The target is an acetyltransferase of the isoleucine patch superfamily, from unclassified Candidatus Kentron; the sequence may be one domain of it.

Target sequence: MLGNSRLIINGNFEIYPGAHIIIRENAILTLGSGFTNRHLKIRCLHRIDIGHDVAISENVTIWDGDAHEMGYQGYVKMAPVSIGNRVWIGTNVIILKSVTIGDSAVIEAGSVVTRNVPPNSLAAVIPPELLARLRLRPMNHNPALVKRR

Starting minibinder, 80 residues: SLSDRNYYELRRPDPDSDDVIELRLYLPGIDLSDRDLIRAIAQEILARNGFTDYDLRMRPERDEDGEESVFVRAIRKDAQ

None of these binders has been made or tested in a laboratory; their structures and binding outcomes alike are computed predictions.

## Candidate 1: S3, L27 and E44

The substitutions S3->L, L27->Q and E44->Y enter the starting design together. The candidate is expected to be a much weaker binder, so the starting design remains the current lead. There, helix residue E44 lies against target L130 and forms a salt bridge with target R133, loop residue S3 touches T114, and L27 only grazes I126. The variant has no reliable predicted pose, but losing E44's negative charge opposite R133 may contribute.

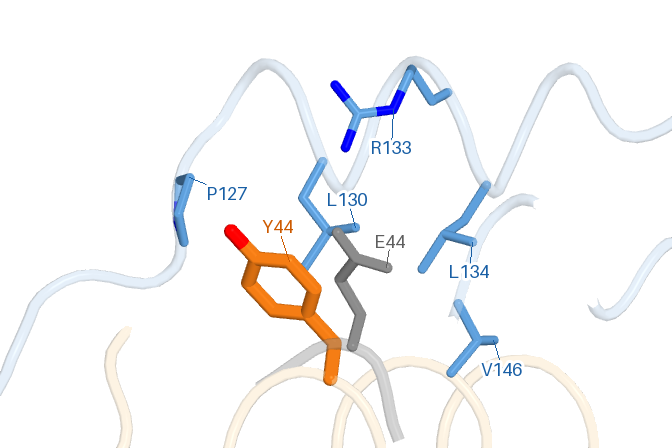
Close-up of E44->Y, with the old side chain in gray, the new one in orange and target residues P127, L130, R133, L134 and V146 in blue. Dashes in these pictures mark polar contacts in a single prediction; the description keeps to bonds found in a majority of the models.

## Candidate 2: Y7, L37 and I41

Y7->F, L37->W and I41->W are made together in the starting design. This candidate falls far behind in the prediction, and the lead is unchanged. In the lead, strand residue Y7 rests on target R115, while helix residues L37 and I41 cover target L134, with R135 beside L37 and L131 beside I41. No trustworthy pose shows what replaces these contacts. Two bulky tryptophans may simply be too large for this surface.

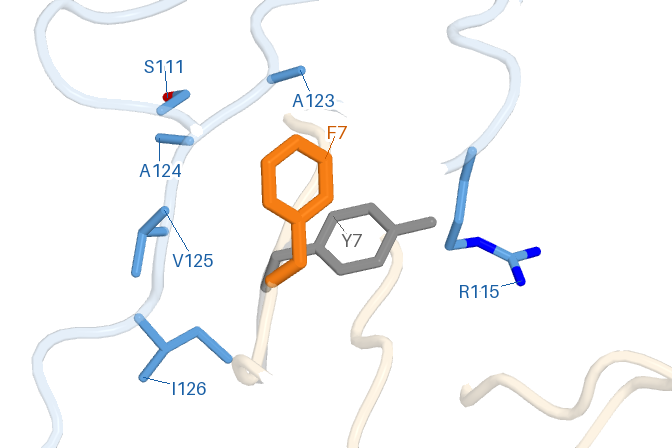
Close-up of Y7->F near target residues S111, R115, A123, A124, V125 and I126.

## Candidate 3: L2, L37 and E44

L2->F, L37->K and E44->K are combined. The result is expected to be a weaker binder than the current lead, which stays in place. F2 keeps only a slight touch on target V112, where L2 also reached L96. K37 holds on to L134 but loses R135, and K44 gains L134 but gives up the salt bridge with R133. Both lysines bring positive charge close to target arginines, a likely source of repulsion.

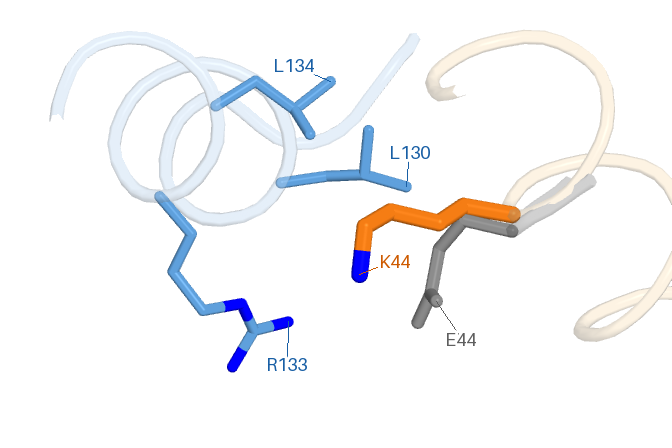
Close-up of E44->K beside target residues L130, R133 and L134.

## Candidate 4: D4, Y8 and I30

D4->Q, Y8->W and I30->L are tried as a set. The candidate comes out far behind in the prediction and is not carried forward. In the lead, strand residue Y8 pairs backbone to backbone with target A124 and lays its side chain on A124 and I126. I30 sits on L131, and D4 has no steady contact. Without a dependable pose for the variant, the contacts do not explain the drop.

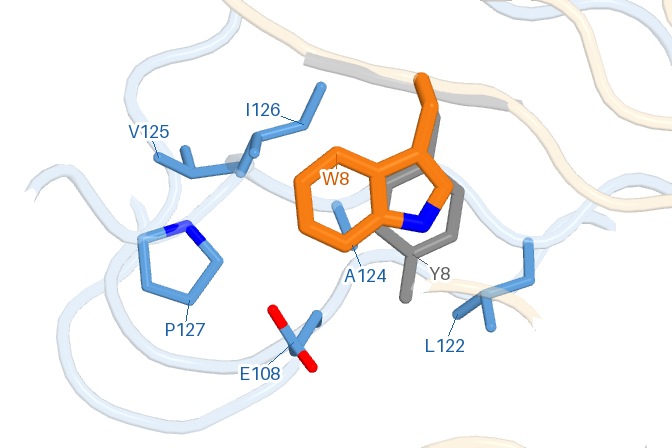
Close-up of Y8->W, laid onto the earlier design's pose, with target residues E108, L122, A124, V125, I126 and P127.

## Candidate 5: S1, L37 and N49

S1->W, L37->W and N49->E are introduced together. They are expected to give a weaker binder, and the lead does not change. W37 still covers target L134 and R135, as L37 does. Residue 1 lacks a steady contact before and after, and residue 49 only brushes L122 in both versions. The visible loss is at A40, further along the helix, which no longer touches L134; the bulk of W37 may be crowding it.

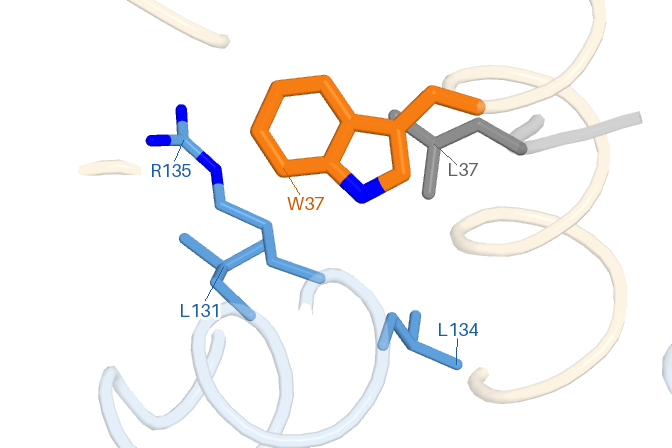
Close-up of L37->W against target residues L131, L134 and R135.

## Candidate 6: L2, L10 and D16

L2->S, L10->I and D16->E form the next set. The candidate comes out level with the current lead in the prediction, and the lead is kept. S2 touches target T114 instead of L96 and V112. I10 keeps the strand's backbone pairing with L122 and adds side-chain contact there, while residue 16 stays clear of the target. Nearby, Y7 trades R115 for V112, Y8 gains V125, and R11 loses N120. These gains and losses may offset one another.

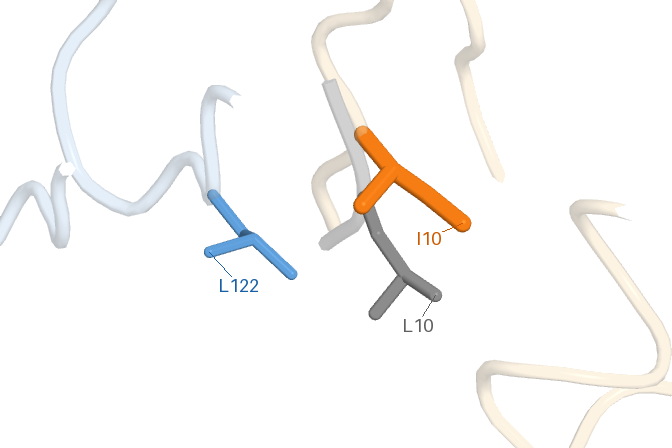
Close-up of L10->I at target residue L122.

## Candidate 7: P60

P60->V is a single substitution on strand 3. It is expected to bind about as well as the current lead and is not adopted. Neither side chain has a steady contact with the target, so little direct effect on binding would be expected from this position.

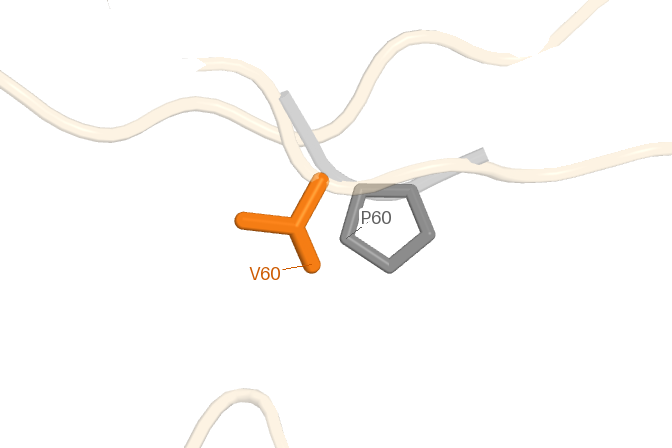
Close-up of P60->V, with no target residue near enough to be drawn.

## Candidate 8: S3, N6 and L10

S3->K, N6->I and L10->V are made at once. The candidate is expected to be a much weaker binder, and the lead stands. In the lead, N6 pairs backbone to backbone with target I126 and also touches L131, L10 pairs the same way with L122, and S3 rests on T114. The variant's pose is too uncertain to read, so neither the cause nor the substitution responsible can be identified.

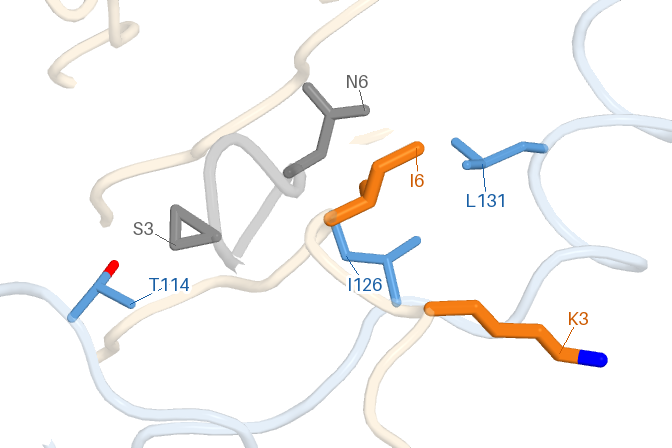
Close-up of S3->K and N6->I near target residues T114, I126 and L131.

## Candidate 9: E9

E9->R is tested alone on strand 1. It comes out behind in the prediction, leaving the current lead as it was. Both side chains rest on target P118, and R9 adds a hydrogen bond to the backbone of N116, while neighboring R11 loses its contact with N120. The extra hydrogen bond evidently does not compensate; a long, charged side chain may be a poor match for nonpolar P118.

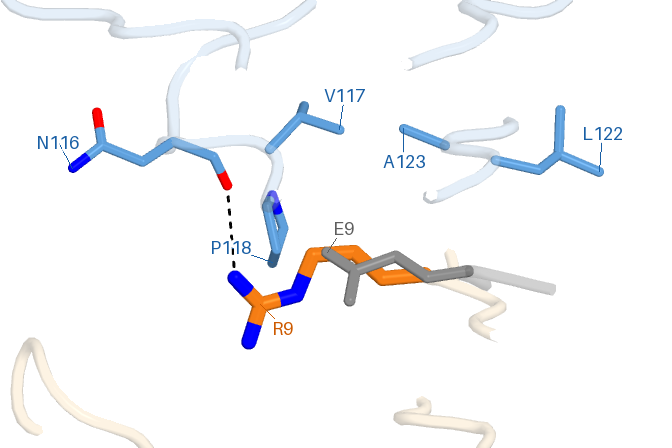
Close-up of E9->R beside target residues N116, V117, P118, L122 and A123.

## Candidate 10: E67

E67->D is a single substitution on strand 4. The prediction shows no real change, so the lead is retained. D67 keeps both the contact and the salt bridge that E67 makes with target R115. The two side chains carry the same negative charge, which probably explains why the shorter one serves equally well.

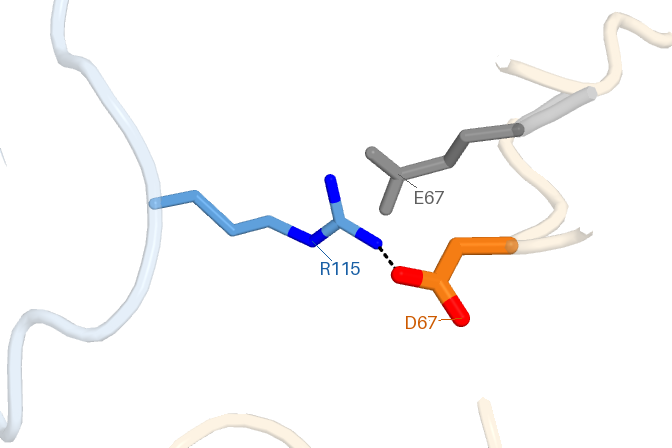
Close-up of E67->D at target residue R115.

## Candidate 11: E44, I45 and R48

E44->P, I45->V and R48->G alter one stretch of helix 1. The candidate is expected to be a much weaker binder and is dropped. In the lead, E44 contacts target L130 and bridges to R133, I45 covers I126, and R48 lies on L130 with its positive charge uncomfortably near R133. No reliable pose is available for the variant. Proline and glycine both tend to disturb helices, which may outweigh any relief from removing R48's charge.

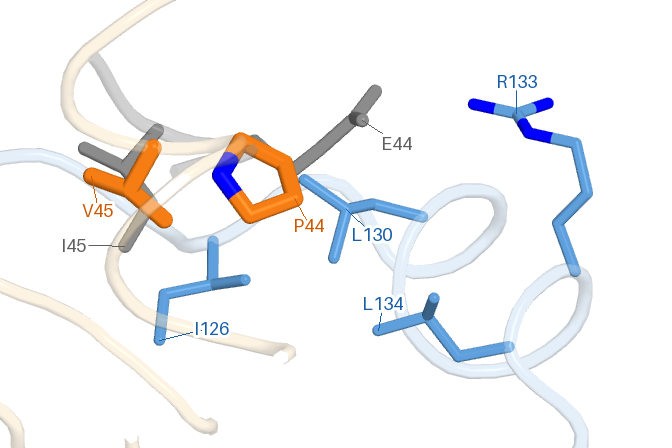
Close-up of E44->P and I45->V near target residues I126, L130, R133 and L134.

## Candidate 12: S1, Y8 and A40

S1->N, Y8->M and A40->Y are combined. This candidate falls far behind in the prediction, and the lead is unchanged. M8 replaces the aromatic side chain that lies on target A124 and I126, and Y40 puts a large ring where small A40 meets L134. S1 has no steady contact to lose. The pose is unreliable, but crowding at position 40 is one possible cause.

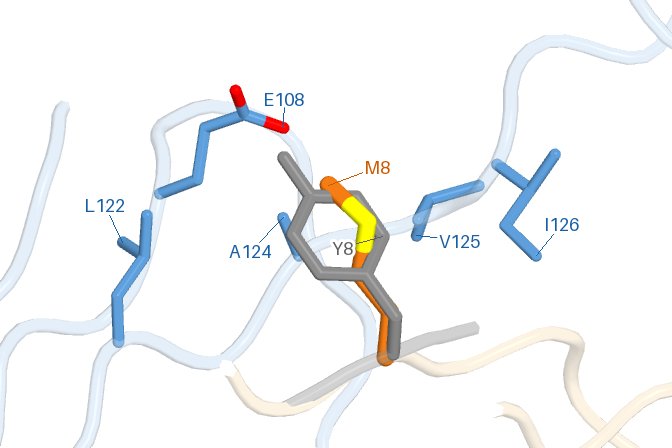
Close-up of Y8->M, laid onto the earlier design's pose, with target residues E108, L122, A124, V125 and I126.

## Candidate 13: E9

E9->I is made alone. It is expected to be a stronger binder than the current lead, and I9 is carried forward. The side chain still rests on target P118, now without a charge, and R11 again loses N120. Since E9->R costs the same R11 contact and comes out behind, that loss does not decide the outcome. A nonpolar side chain probably suits P118 better than a charged one.

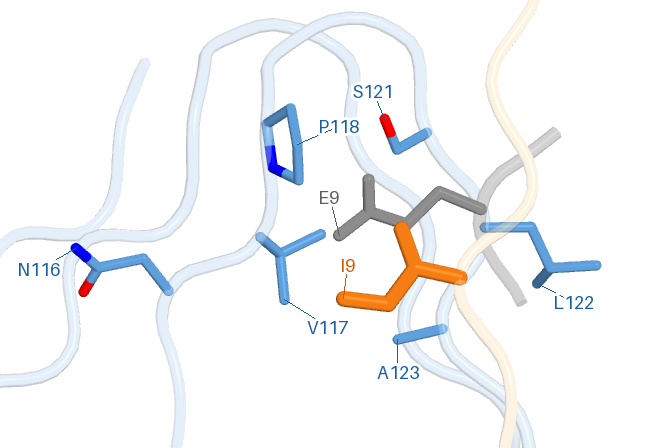
Close-up of E9->I among target residues N116, V117, P118, S121, L122 and A123.

## Candidate 14: Y7, L37 and R57

Y7->E, L37->Y and R57->K are added to the lead carrying I9. The candidate comes out ahead in the prediction, and all three substitutions are kept. E7 forms a salt bridge with target R115, where Y7 makes a hydrogen bond. Y37 still covers L134 and R135, and its side chain also hydrogen-bonds to the backbone of L131. Residue 57 has no steady contact. D34 gains a salt bridge with R135, though G29's backbone loses its hydrogen bond to that residue. Opposite charges at R115 may help, but the three effects cannot be separated.

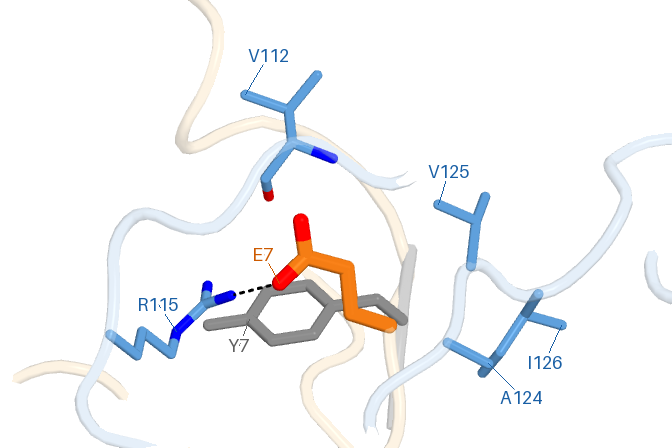
Close-up of Y7->E near target residues V112, R115, A124, V125 and I126.

## Candidate 15: I9, Y26 and Y37

I9->M, Y26->W and Y37->L are tried together. They are expected to bind about as well as the current lead, which is retained. M9 leaves target P118 for R115, V117 and A123, and W26 stays on R115 as Y26 does. L37 keeps L134 and R135 but lacks the hydrogen bond to L131. Elsewhere, D34 loses its salt bridge with R135. The new nonpolar contacts may balance the lost polar ones.

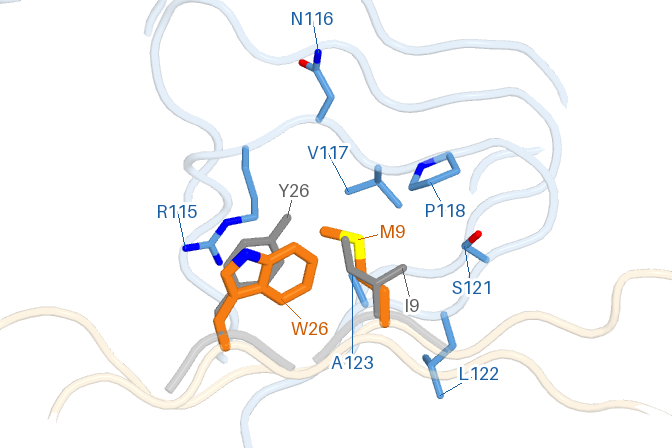
Close-up of I9->M and Y26->W near target residues R115, N116, V117, P118, S121, L122 and A123.

## Candidate 16: E67

E67->P is made alone. It comes out level in the prediction, and E67 stays in the lead. The salt bridge with target R115 is replaced by a slight touch. Because E7 also bridges to R115 in this lead, the charge at position 67 may be partly redundant.

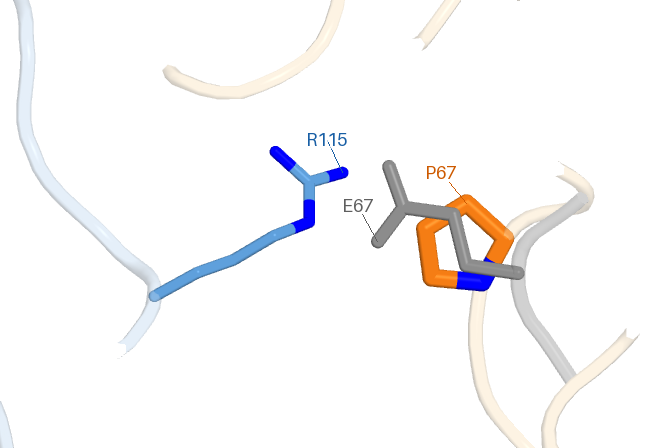
Close-up of E67->P at target residue R115.

## Candidate 17: N6

N6->Y is another single substitution, in the loop before strand 1. No real difference from the current lead is predicted, and N6 is kept. Y6 preserves the backbone pairing with target I126 and the contact with L131, and it adds P128; I9 also gains A123. The contacts do not explain why these additions bring no predicted benefit.

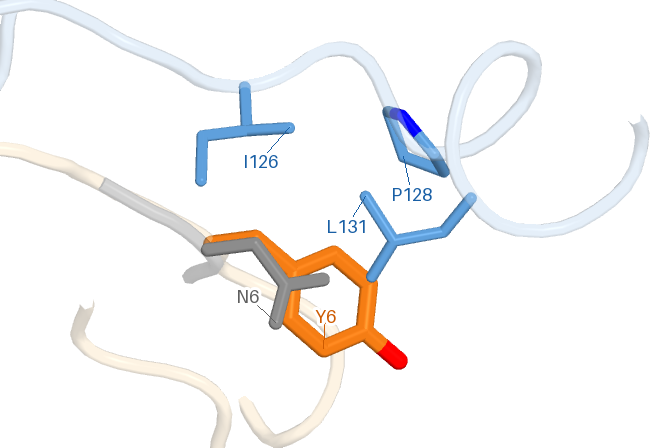
Close-up of N6->Y near target residues I126, P128 and L131.

## Candidate 18: Y26, G29 and R35

Y26->W, G29->T and R35->T are combined. The candidate is expected to be a stronger binder, and all three substitutions are carried forward. W26 lies on target R115, as Y26 does, while residues 29 and 35 have no steady contact before or after. I9 now also reaches V117 and A123, and R12 pairs backbone to backbone with N120. The broader aromatic surface of W26 may favor R115, but no candidate isolates it.

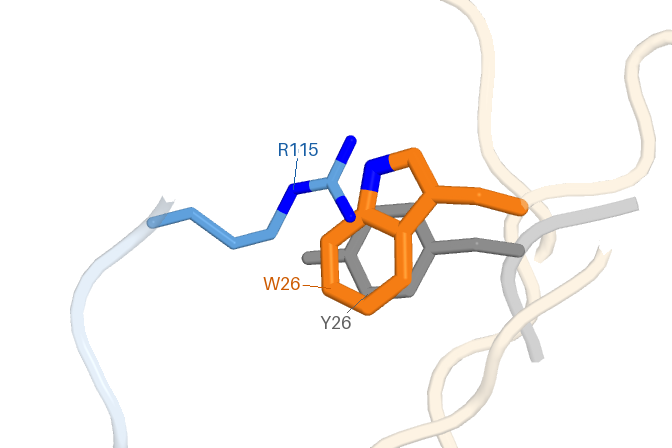
Close-up of Y26->W at target residue R115.

Candidate 18 is the overall best, and it is predicted to bind much more strongly than the starting design.

Final design: SLSDRNEYILRRPDPDSDDVIELRLWLPTIDLSDTDYIRAIAQEILARNGFTDYDLKMRPERDEDGEESVFVRAIRKDAQ

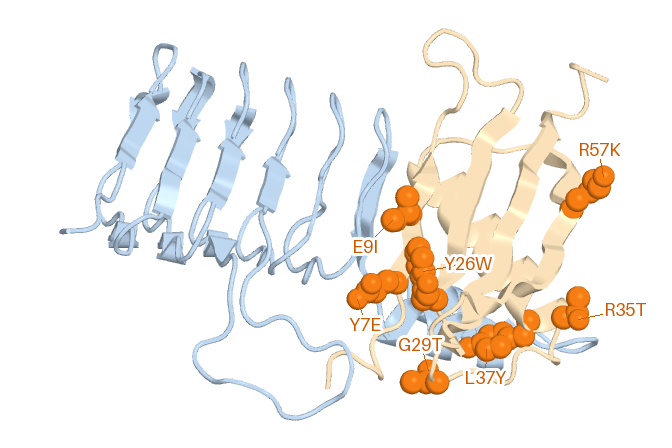
The whole final complex, with the target in pale blue, the binder in pale orange and the side chains that differ from the starting design as orange spheres.

## What this target wants from a binder

The predictions favor a binder that lines strand 1 along target residues 120 to 126 and lays helix 1 over the target's L130 to R135. Position 9 gives the clearest lesson, because two substitutions there are tested alone: beside P118, isoleucine is favored over glutamate, and arginine is disfavored.

Near target R115, negative charge at position 7 and an aromatic side chain at position 26 both appear in the best design, though each arrives in company. Position 67 tolerates aspartate and, once E7 is present, proline.

On the helix, E44 faces R133, and every set that replaces it comes out behind, so keeping its negative charge is prudent though unproven. Position 37 accepts tyrosine or leucine; the sets with lysine or tryptophan there do worse. Small A40 and nonpolar I41 and I45 are best left alone, as is Y8 on the strand, since the sets that change them all fall behind. Added positive charge near R133 and R135, and helix-disturbing residues in this stretch, are sensible things to avoid.